# Reading a nanobody interface on a LysR-family regulator

A tyrosine on one of the target's helices anchors the description of this site: around it lie an arginine, a glutamate, a loop histidine and a short strand. The target is a LysR-family helix-turn-helix regulatory protein from Negativicutes, possibly just one domain of it, and the binder is a 117-residue nanobody. All structures and binding outcomes here came from computer prediction, not measurement.

Target sequence: MLRRIKYFQAVVRCHSFTEAAAECFVSQSAISQQVRSLEKELGVSLLSRENRHFSLTPAGEYFYTQSLSLTQGLENICKETSKMGLSHA

Starting nanobody: QVQLVESGGGLVQAGGSLRLSCAASGIEHFLLFMAWYRQDPGKQRALVARINYEGTAKYDDSVKGRFTISRDNAKNTVHLQMNSLKPEDTAVYYCNAYEPVEGRDYWGQGTQVTVSS

The predicted pose of the binder on its target:
Amino acid sequence: MLRRIKYFQAVVRCHSFTEAAAECFVSQSAISQQVRSLEKELGVSLLSRENRHFSLTPAGEYFYTQSLSLTQGLENICKETSKMGLSHA
Amino acid sequence: QVQLVESGGGLVQAGGSLRLSCAASGIEHFLLFMAWYRQDPGKQRALVARINYEGTAKYDDSVKGRFTISRDNAKNTVHLQMNSLKPEDTAVYYCNAYEPVEGRDYWGQGTQVTVSS
Repeated sequence: MLRRIKYFQAVVRCHSFTEAAAECFVSQSAISQQVRSLEKELGVSLLSRENRHFSLTPAGEYFYTQSLSLTQGLENICKETSKMGLSHA
Repeated sequence: QVQLVESGGGLVQAGGSLRLSCAASGIEHFLLFMAWYRQDPGKQRALVARINYEGTAKYDDSVKGRFTISRDNAKNTVHLQMNSLKPEDTAVYYCNAYEPVEGRDYWGQGTQVTVSS
């Protein structure tokens, strides 16, 4: 779940599947499949894909804007926890 | 109606500073990118700085270290702090914003920045 959420956020941030794939060090097809897998699990489309570009659906807008602080908070907790290992070394 | 209104331009001596501000009103969704462009007489608008919704900024090489872009997502405002200004920074500066739900670009009317020797 968390990895797919971060892939979706990267696609929105870059406004490009290709650039998001490069940022995340995966293929364009892999990031596209992971975003589709997230949409399937949520039961709703987050992106509207037409031709060579996409837009955000209302659900995509909600999910992107509401999930950013949550994923950033979790990443910060992981980083601070890892620092405790270095401090006790 | 979406409107972008710039402020903070003016005349300043070389080495001086200015802070540009842009307020977006009438936004029904969110602005993925906000940016500052500038236009020299007879040239096309060129990107100066861009900041995404998450706060990550990109700068043209000619302004790195001197200009800082920032945004406030709650207020839909973007700022450009311009330090160590040079005569070549003289231009009309335009605020730009991109809304990704309907795929729309918005532009302000521009604000003149003049840097004298």

Numbering is sequential along each chain, without an antibody numbering scheme. Substitutions are always in the binder, and each candidate was compared with the reference, the best design up to that point.

## 1. E54R

Predicted affinity following E54R turned out far lower. In CDR2, Glu54 had formed a salt bridge with target Arg13, hydrogen-bonded to Tyr64 and packed against Leu68. The candidate had no reliable pose, plausibly because it set one positive charge against another.

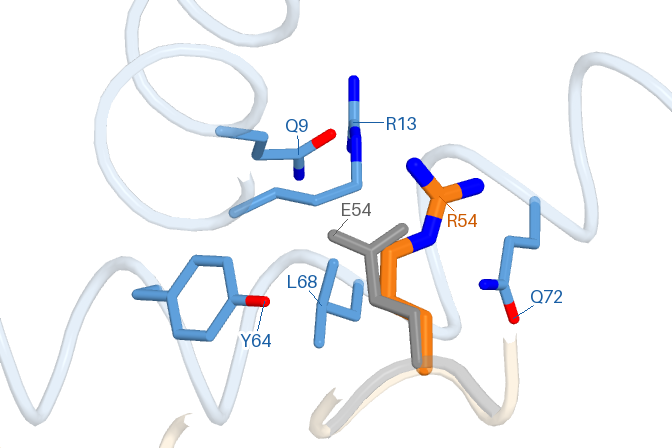
E54R overlaid on the reference pose near target Arg13, Tyr64 and Leu68, with the old side chain gray, the new one orange and target residues blue. Dashes in these pictures mark polar contacts in a single prediction; some don't hold up in repeat predictions, and the text doesn't count them.

## 2. E54I

The computed verdict on E54I was a severely impaired binder. Isoleucine avoids charge repulsion but offers neither a salt bridge to target Arg13 nor a side-chain hydrogen bond to Tyr64. No convincing complex emerged, suggesting that hydrophobic contact could not replace them.

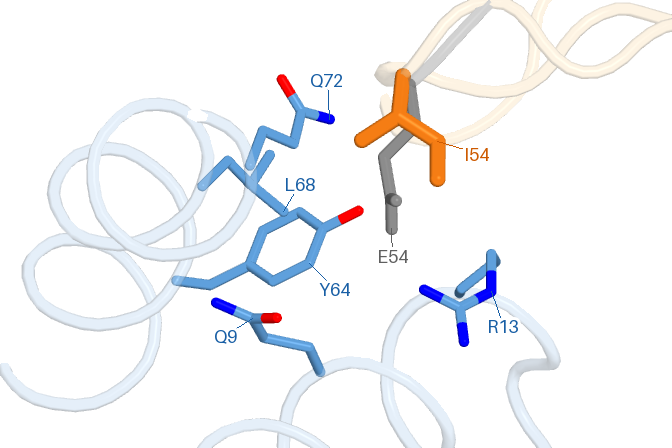
E54I overlaid on the reference pose, with target Arg13, Tyr64 and Leu68.

## 3. P100L

P100L was expected to bind on par with the reference, which stayed in place. Like the CDR3 proline, Leu100 packed against target Leu56 and made a backbone-to-backbone hydrogen bond with it. It also reached Ser55 and His15, but His15 lost its packing with binder Leu32 and Phe33 and its hydrogen bond with Tyr98. Gains and losses may have cancelled.

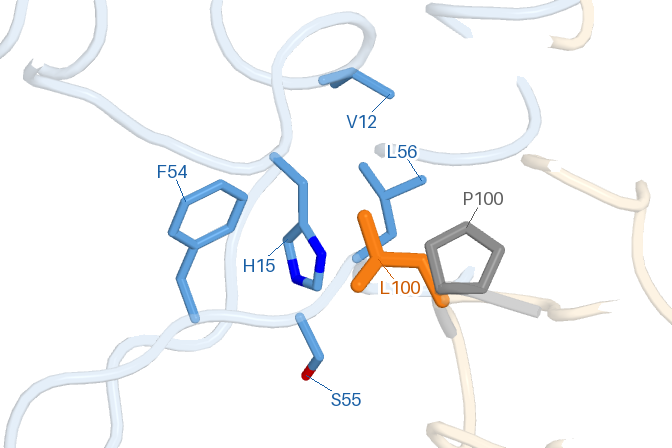
P100L beside target His15, Ser55 and Leu56.

## 4. Y98R/P100A

For Y98R/P100A, the model expected binding to fall steeply. Binder Tyr98 had packed against and hydrogen-bonded to target His15, while Pro100 lay on Leu56. Losing either ring could have mattered, but the pair gave no dependable pose and their effects could not be separated.

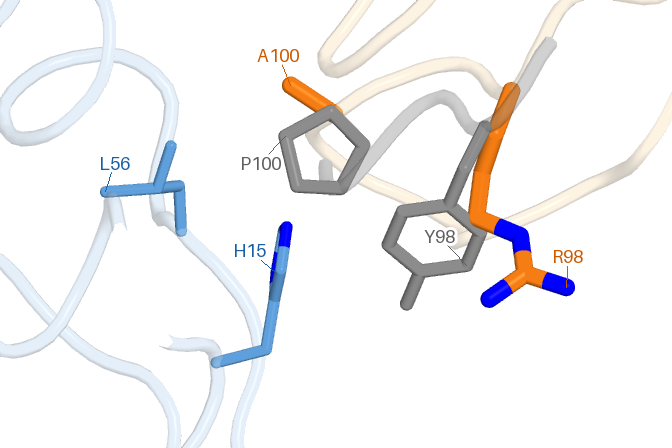
Y98R and P100A with target His15 and Leu56.

## 5. F33L/G55L

Modelled affinity decreased sharply with F33L/G55L, and the binder's placement became uncertain. Phe33 in CDR1 had rested against target His15, whereas binder Gly55 had no stable target contact. Leucine may have been a poor substitute for the aromatic ring, or may have strained CDR2 where glycine allowed flexibility.

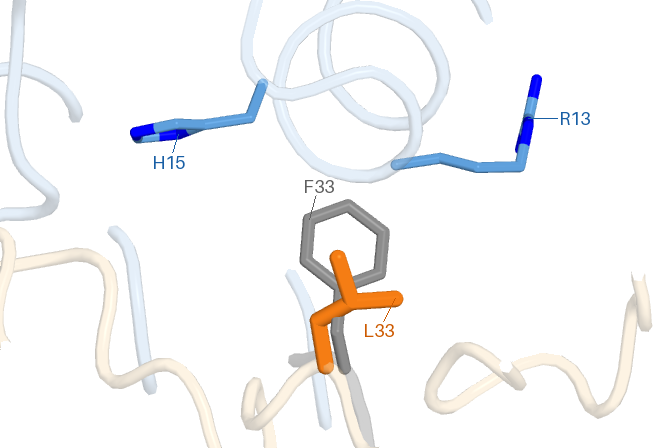
F33L overlaid on the reference pose, with target Arg13 and His15.

## 6. F30S/N52G/Y53Q

Predicted binding after F30S/N52G/Y53Q came out much weaker. Binder Phe30 had covered target Leu56, Glu61, Tyr64 and Thr65, Tyr53 had covered Tyr64, Thr65 and Leu68, and Asn52 had only grazed Arg13. No trustworthy pose remained, perhaps because so much aromatic surface was gone.

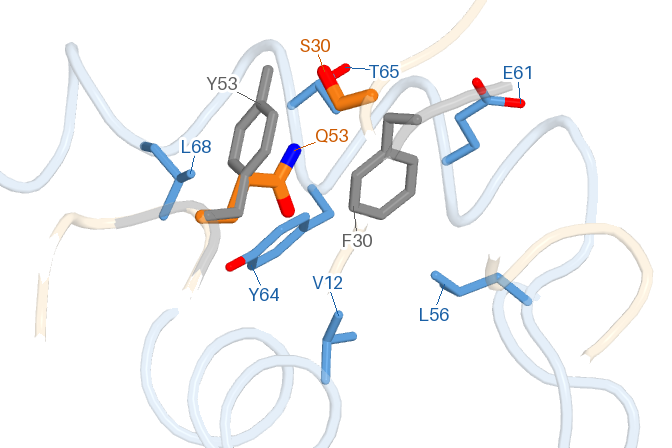
F30S and Y53Q overlaid on the reference pose, with target Leu56, Glu61, Tyr64, Thr65 and Leu68.

## 7. F30S

F30S alone was also judged a greatly impaired binder in the prediction. This CDR1 substitution was enough to lose a well-defined complex. Serine is probably too small and polar to cover the patch around target Tyr64 and Thr65.

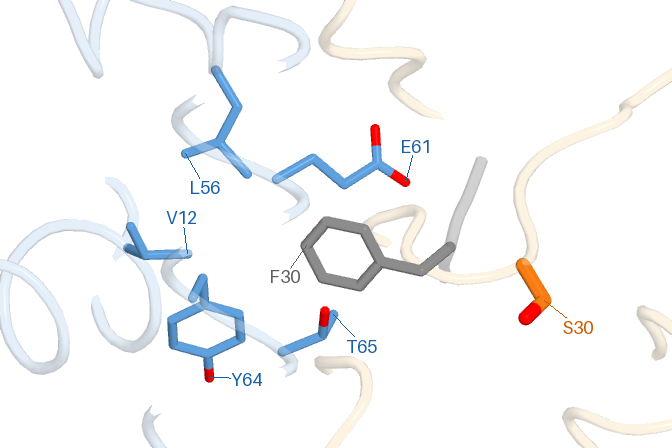
F30S facing target Leu56, Glu61, Tyr64 and Thr65.

## 8. Y53S/E54M/V101S

Y53S/E54M/V101S was expected to bind far more weakly than the reference. It removed Tyr53's ring from the target helix, Glu54's charge from Arg13, and Val101's nonpolar contact with Glu61. The pose was unresolved, and no single substitution could be blamed.

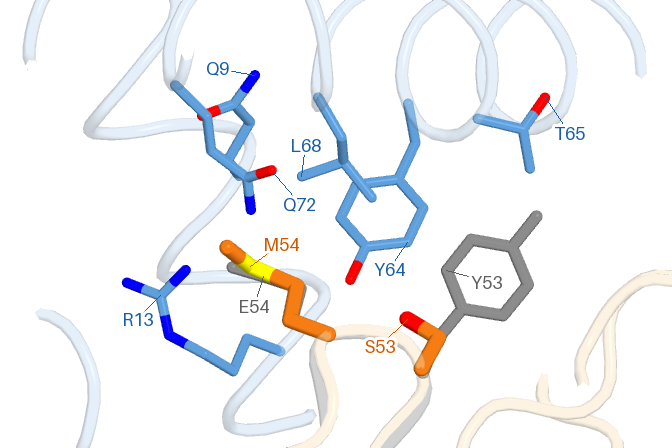
Y53S and E54M overlaid on the reference pose, with target Arg13, Tyr64, Thr65 and Leu68.

## 9. N52D

For N52D, the model expected binding to rise, and this candidate became the reference. Where Asn52 in CDR2 had just brushed target Arg13, Asp52 packed against it. A second negative charge near the arginine plausibly helped, although no new salt bridge was seen.

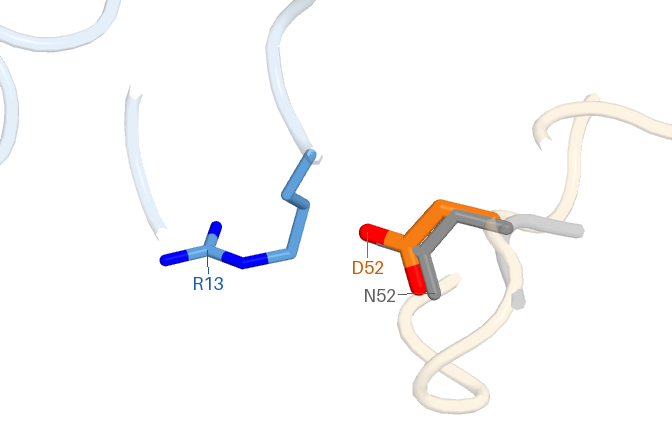
N52D next to target Arg13.

## 10. Y98H/V101I

Computed affinity dropped heavily with Y98H/V101I, leaving no credible pose. Histidine shortened the CDR3 side chain that had hydrogen-bonded to target His15, and isoleucine added bulk where valine had met Glu61. Either lost reach or crowding could have been responsible.

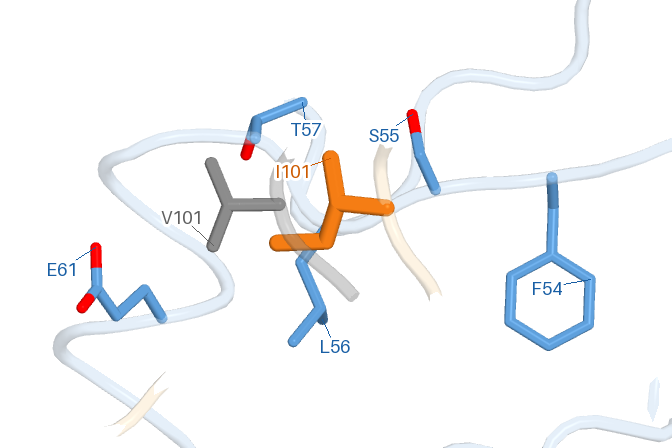
V101I overlaid on the reference pose, with target Leu56, Thr57 and Glu61.

## 11. L32F/E54F

Following L32F/E54F, predicted affinity was far lower. Leu32 in CDR1 had packed against target Val12 and His15, where a larger ring might not fit. Phe54 also gave up the carboxylate that engaged Arg13 and Tyr64. The complex could not be placed with confidence.

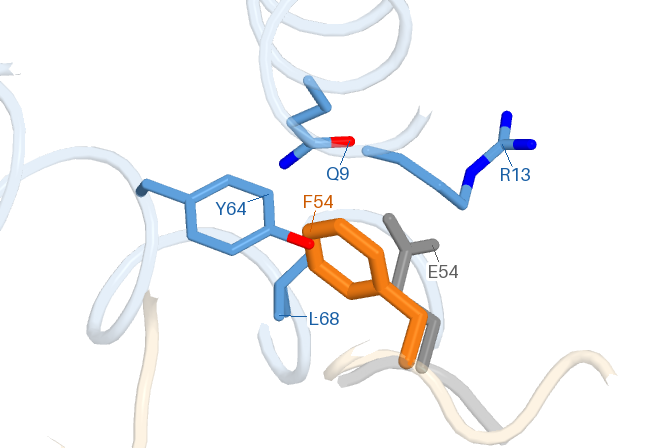
E54F overlaid on the reference pose, with target Arg13, Tyr64 and Leu68.

## 12. H29V/E54Y

The modelled verdict on H29V/E54Y was a much poorer binder, without a settled pose. Valine could not reproduce the side-chain hydrogen bonding available to His29, which had engaged target Glu61, and tyrosine offered Arg13 no negative charge. Given the earlier results at position 54, His29's own importance remained unclear.

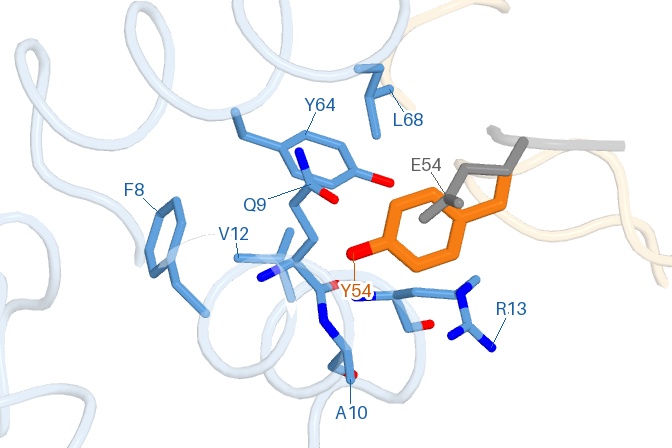
E54Y overlaid on the reference pose, with target Val12, Arg13, Tyr64 and Leu68.

## 13. Y53T

Y53T was predicted to bind much more weakly than the reference. Binder Tyr53 had spanned target Tyr64, Thr65 and Leu68, and with threonine no reliable arrangement was found. A short, branched side chain presumably could not cover that stretch of helix.

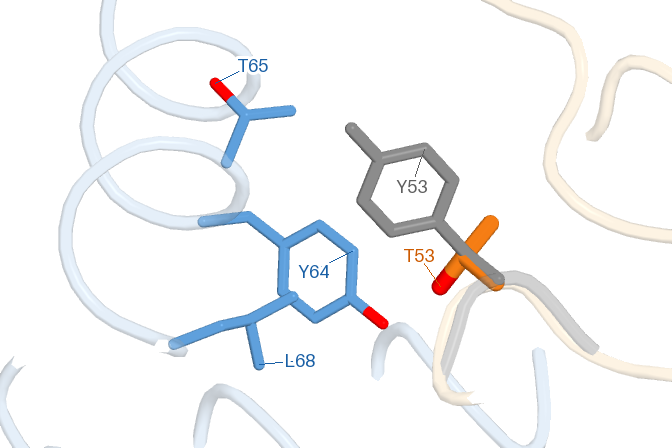
Y53T overlaid on the reference pose, with target Tyr64, Thr65 and Leu68.

## 14. E54D

For E54D, the model expected a large fall in binding. Aspartate kept the charge but was one methylene shorter, and the pose became uncertain. Glutamate's length was probably needed to reach target Arg13 and Tyr64 together while lying against Leu68.

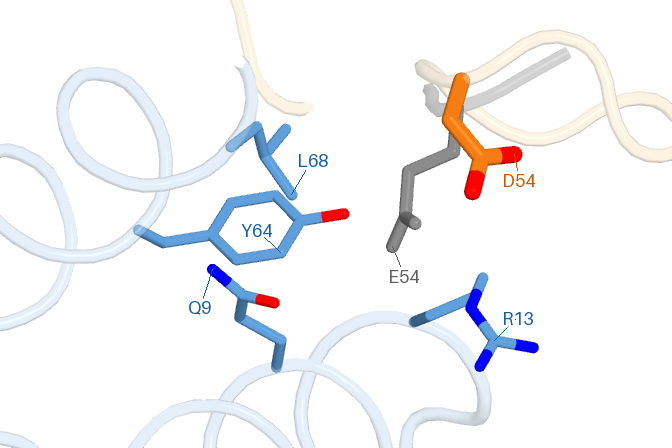
E54D overlaid on the reference pose, with target Arg13, Tyr64 and Leu68.

## 15. F30I/E102R

Predicted affinity increased with F30I/E102R, and both substitutions were carried forward. Ile30 kept the packing on target Glu61, Tyr64 and Thr65 and gained a backbone hydrogen bond to Glu61. It left Leu56, which binder Val101 now contacted. CDR3 position 102 made no lasting contact before or after, so a better fit at 30 is plausible but was not isolated.

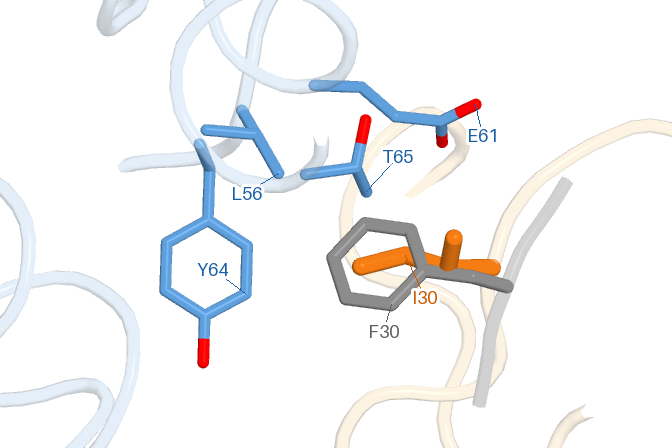
F30I with target Leu56, Glu61, Tyr64 and Thr65.

## 16. I30F/E99D/P100L

Computed affinity following I30F/E99D/P100L turned out far lower. Yet Phe30 regained target Leu56 and kept the backbone bond to Glu61. Leu100 retained its backbone bond to Leu56 and spread onto target Val12, His15, Phe54 and Ser55, while binder position 99 stayed out of steady contact. These contacts did not explain the drop.

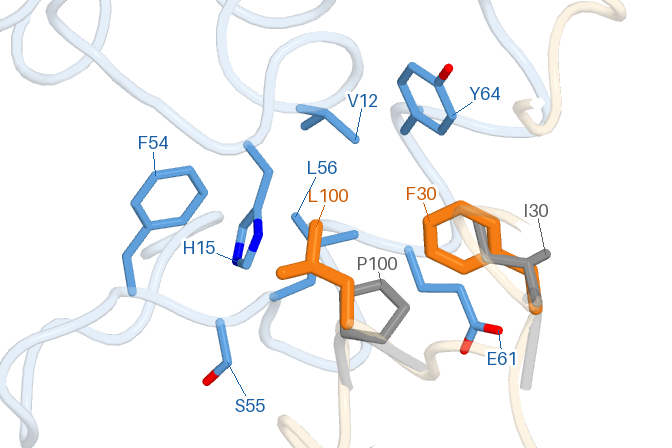
I30F and P100L with target Val12, His15, Phe54, Ser55, Leu56, Glu61 and Tyr64.

## 17. D52N/Y98W/R102E

The predicted verdict on D52N/Y98W/R102E was an improved binder, and it became the reference. Trp98 packed against target His15 without tyrosine's hydrogen bond, and binder Leu32 lost its His15 contact. The reversions left Asn52 only skimming Arg13 and Glu102 without a stable partner. The broader indole may suit His15, but the gain belonged to the combination.

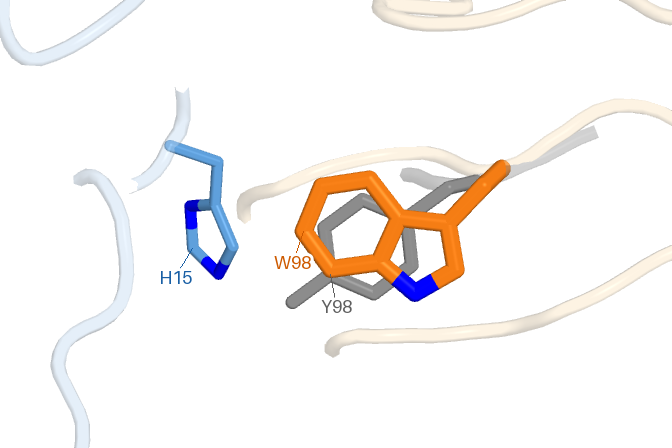
Y98W against target His15.

## The resulting design

Candidate 17 was the best overall. It differed from the start only by F30I/Y98W and was predicted to bind far better, with a confidently modelled interface.

Final nanobody: QVQLVESGGGLVQAGGSLRLSCAASGIEHILLFMAWYRQDPGKQRALVARINYEGTAKYDDSVKGRFTISRDNAKNTVHLQMNSLKPEDTAVYYCNAWEPVEGRDYWGQGTQVTVSS

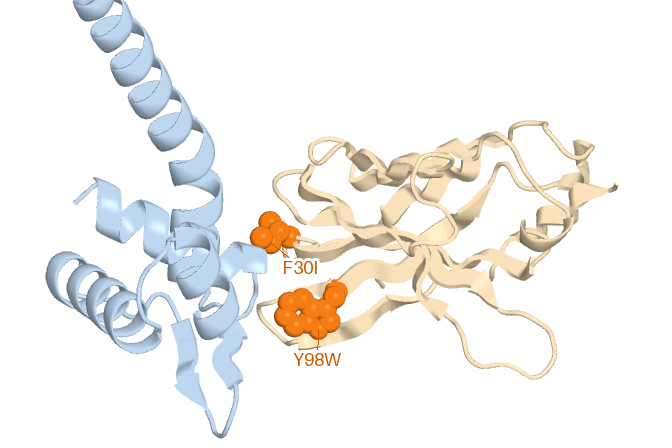
The final complex, with the target pale blue, the binder pale orange and side chains that differ from the start as orange spheres.

## What this target wants

The predictions favored glutamate at binder position 54, with the charge and reach to engage target Arg13 and Tyr64. They also favored a large ring at 53 and a substantial hydrophobe at 30, isoleucine in the best design, covering the helix around Tyr64 and Thr65. Aspartate at 52 helped once but was dispensable.

Around target His15, the preferred arrangement had tryptophan at 98 and phenylalanine at 33, with Leu32 on neighbouring Val12. Pro100 supplied a backbone hydrogen bond to target Leu56, Val101 packed on Leu56 and Glu61, and His29 hydrogen-bonded to Glu61. Apart from 100, these positions were only changed in combinations, so their requirements are less certain.

The predictions argued against shortening, neutralizing or reversing the charge of Glu54, and against small polar residues at 30 or 53. Extra contact was no guarantee either: leucine at 100 touched more of the target but appeared in no candidate with better predicted binding.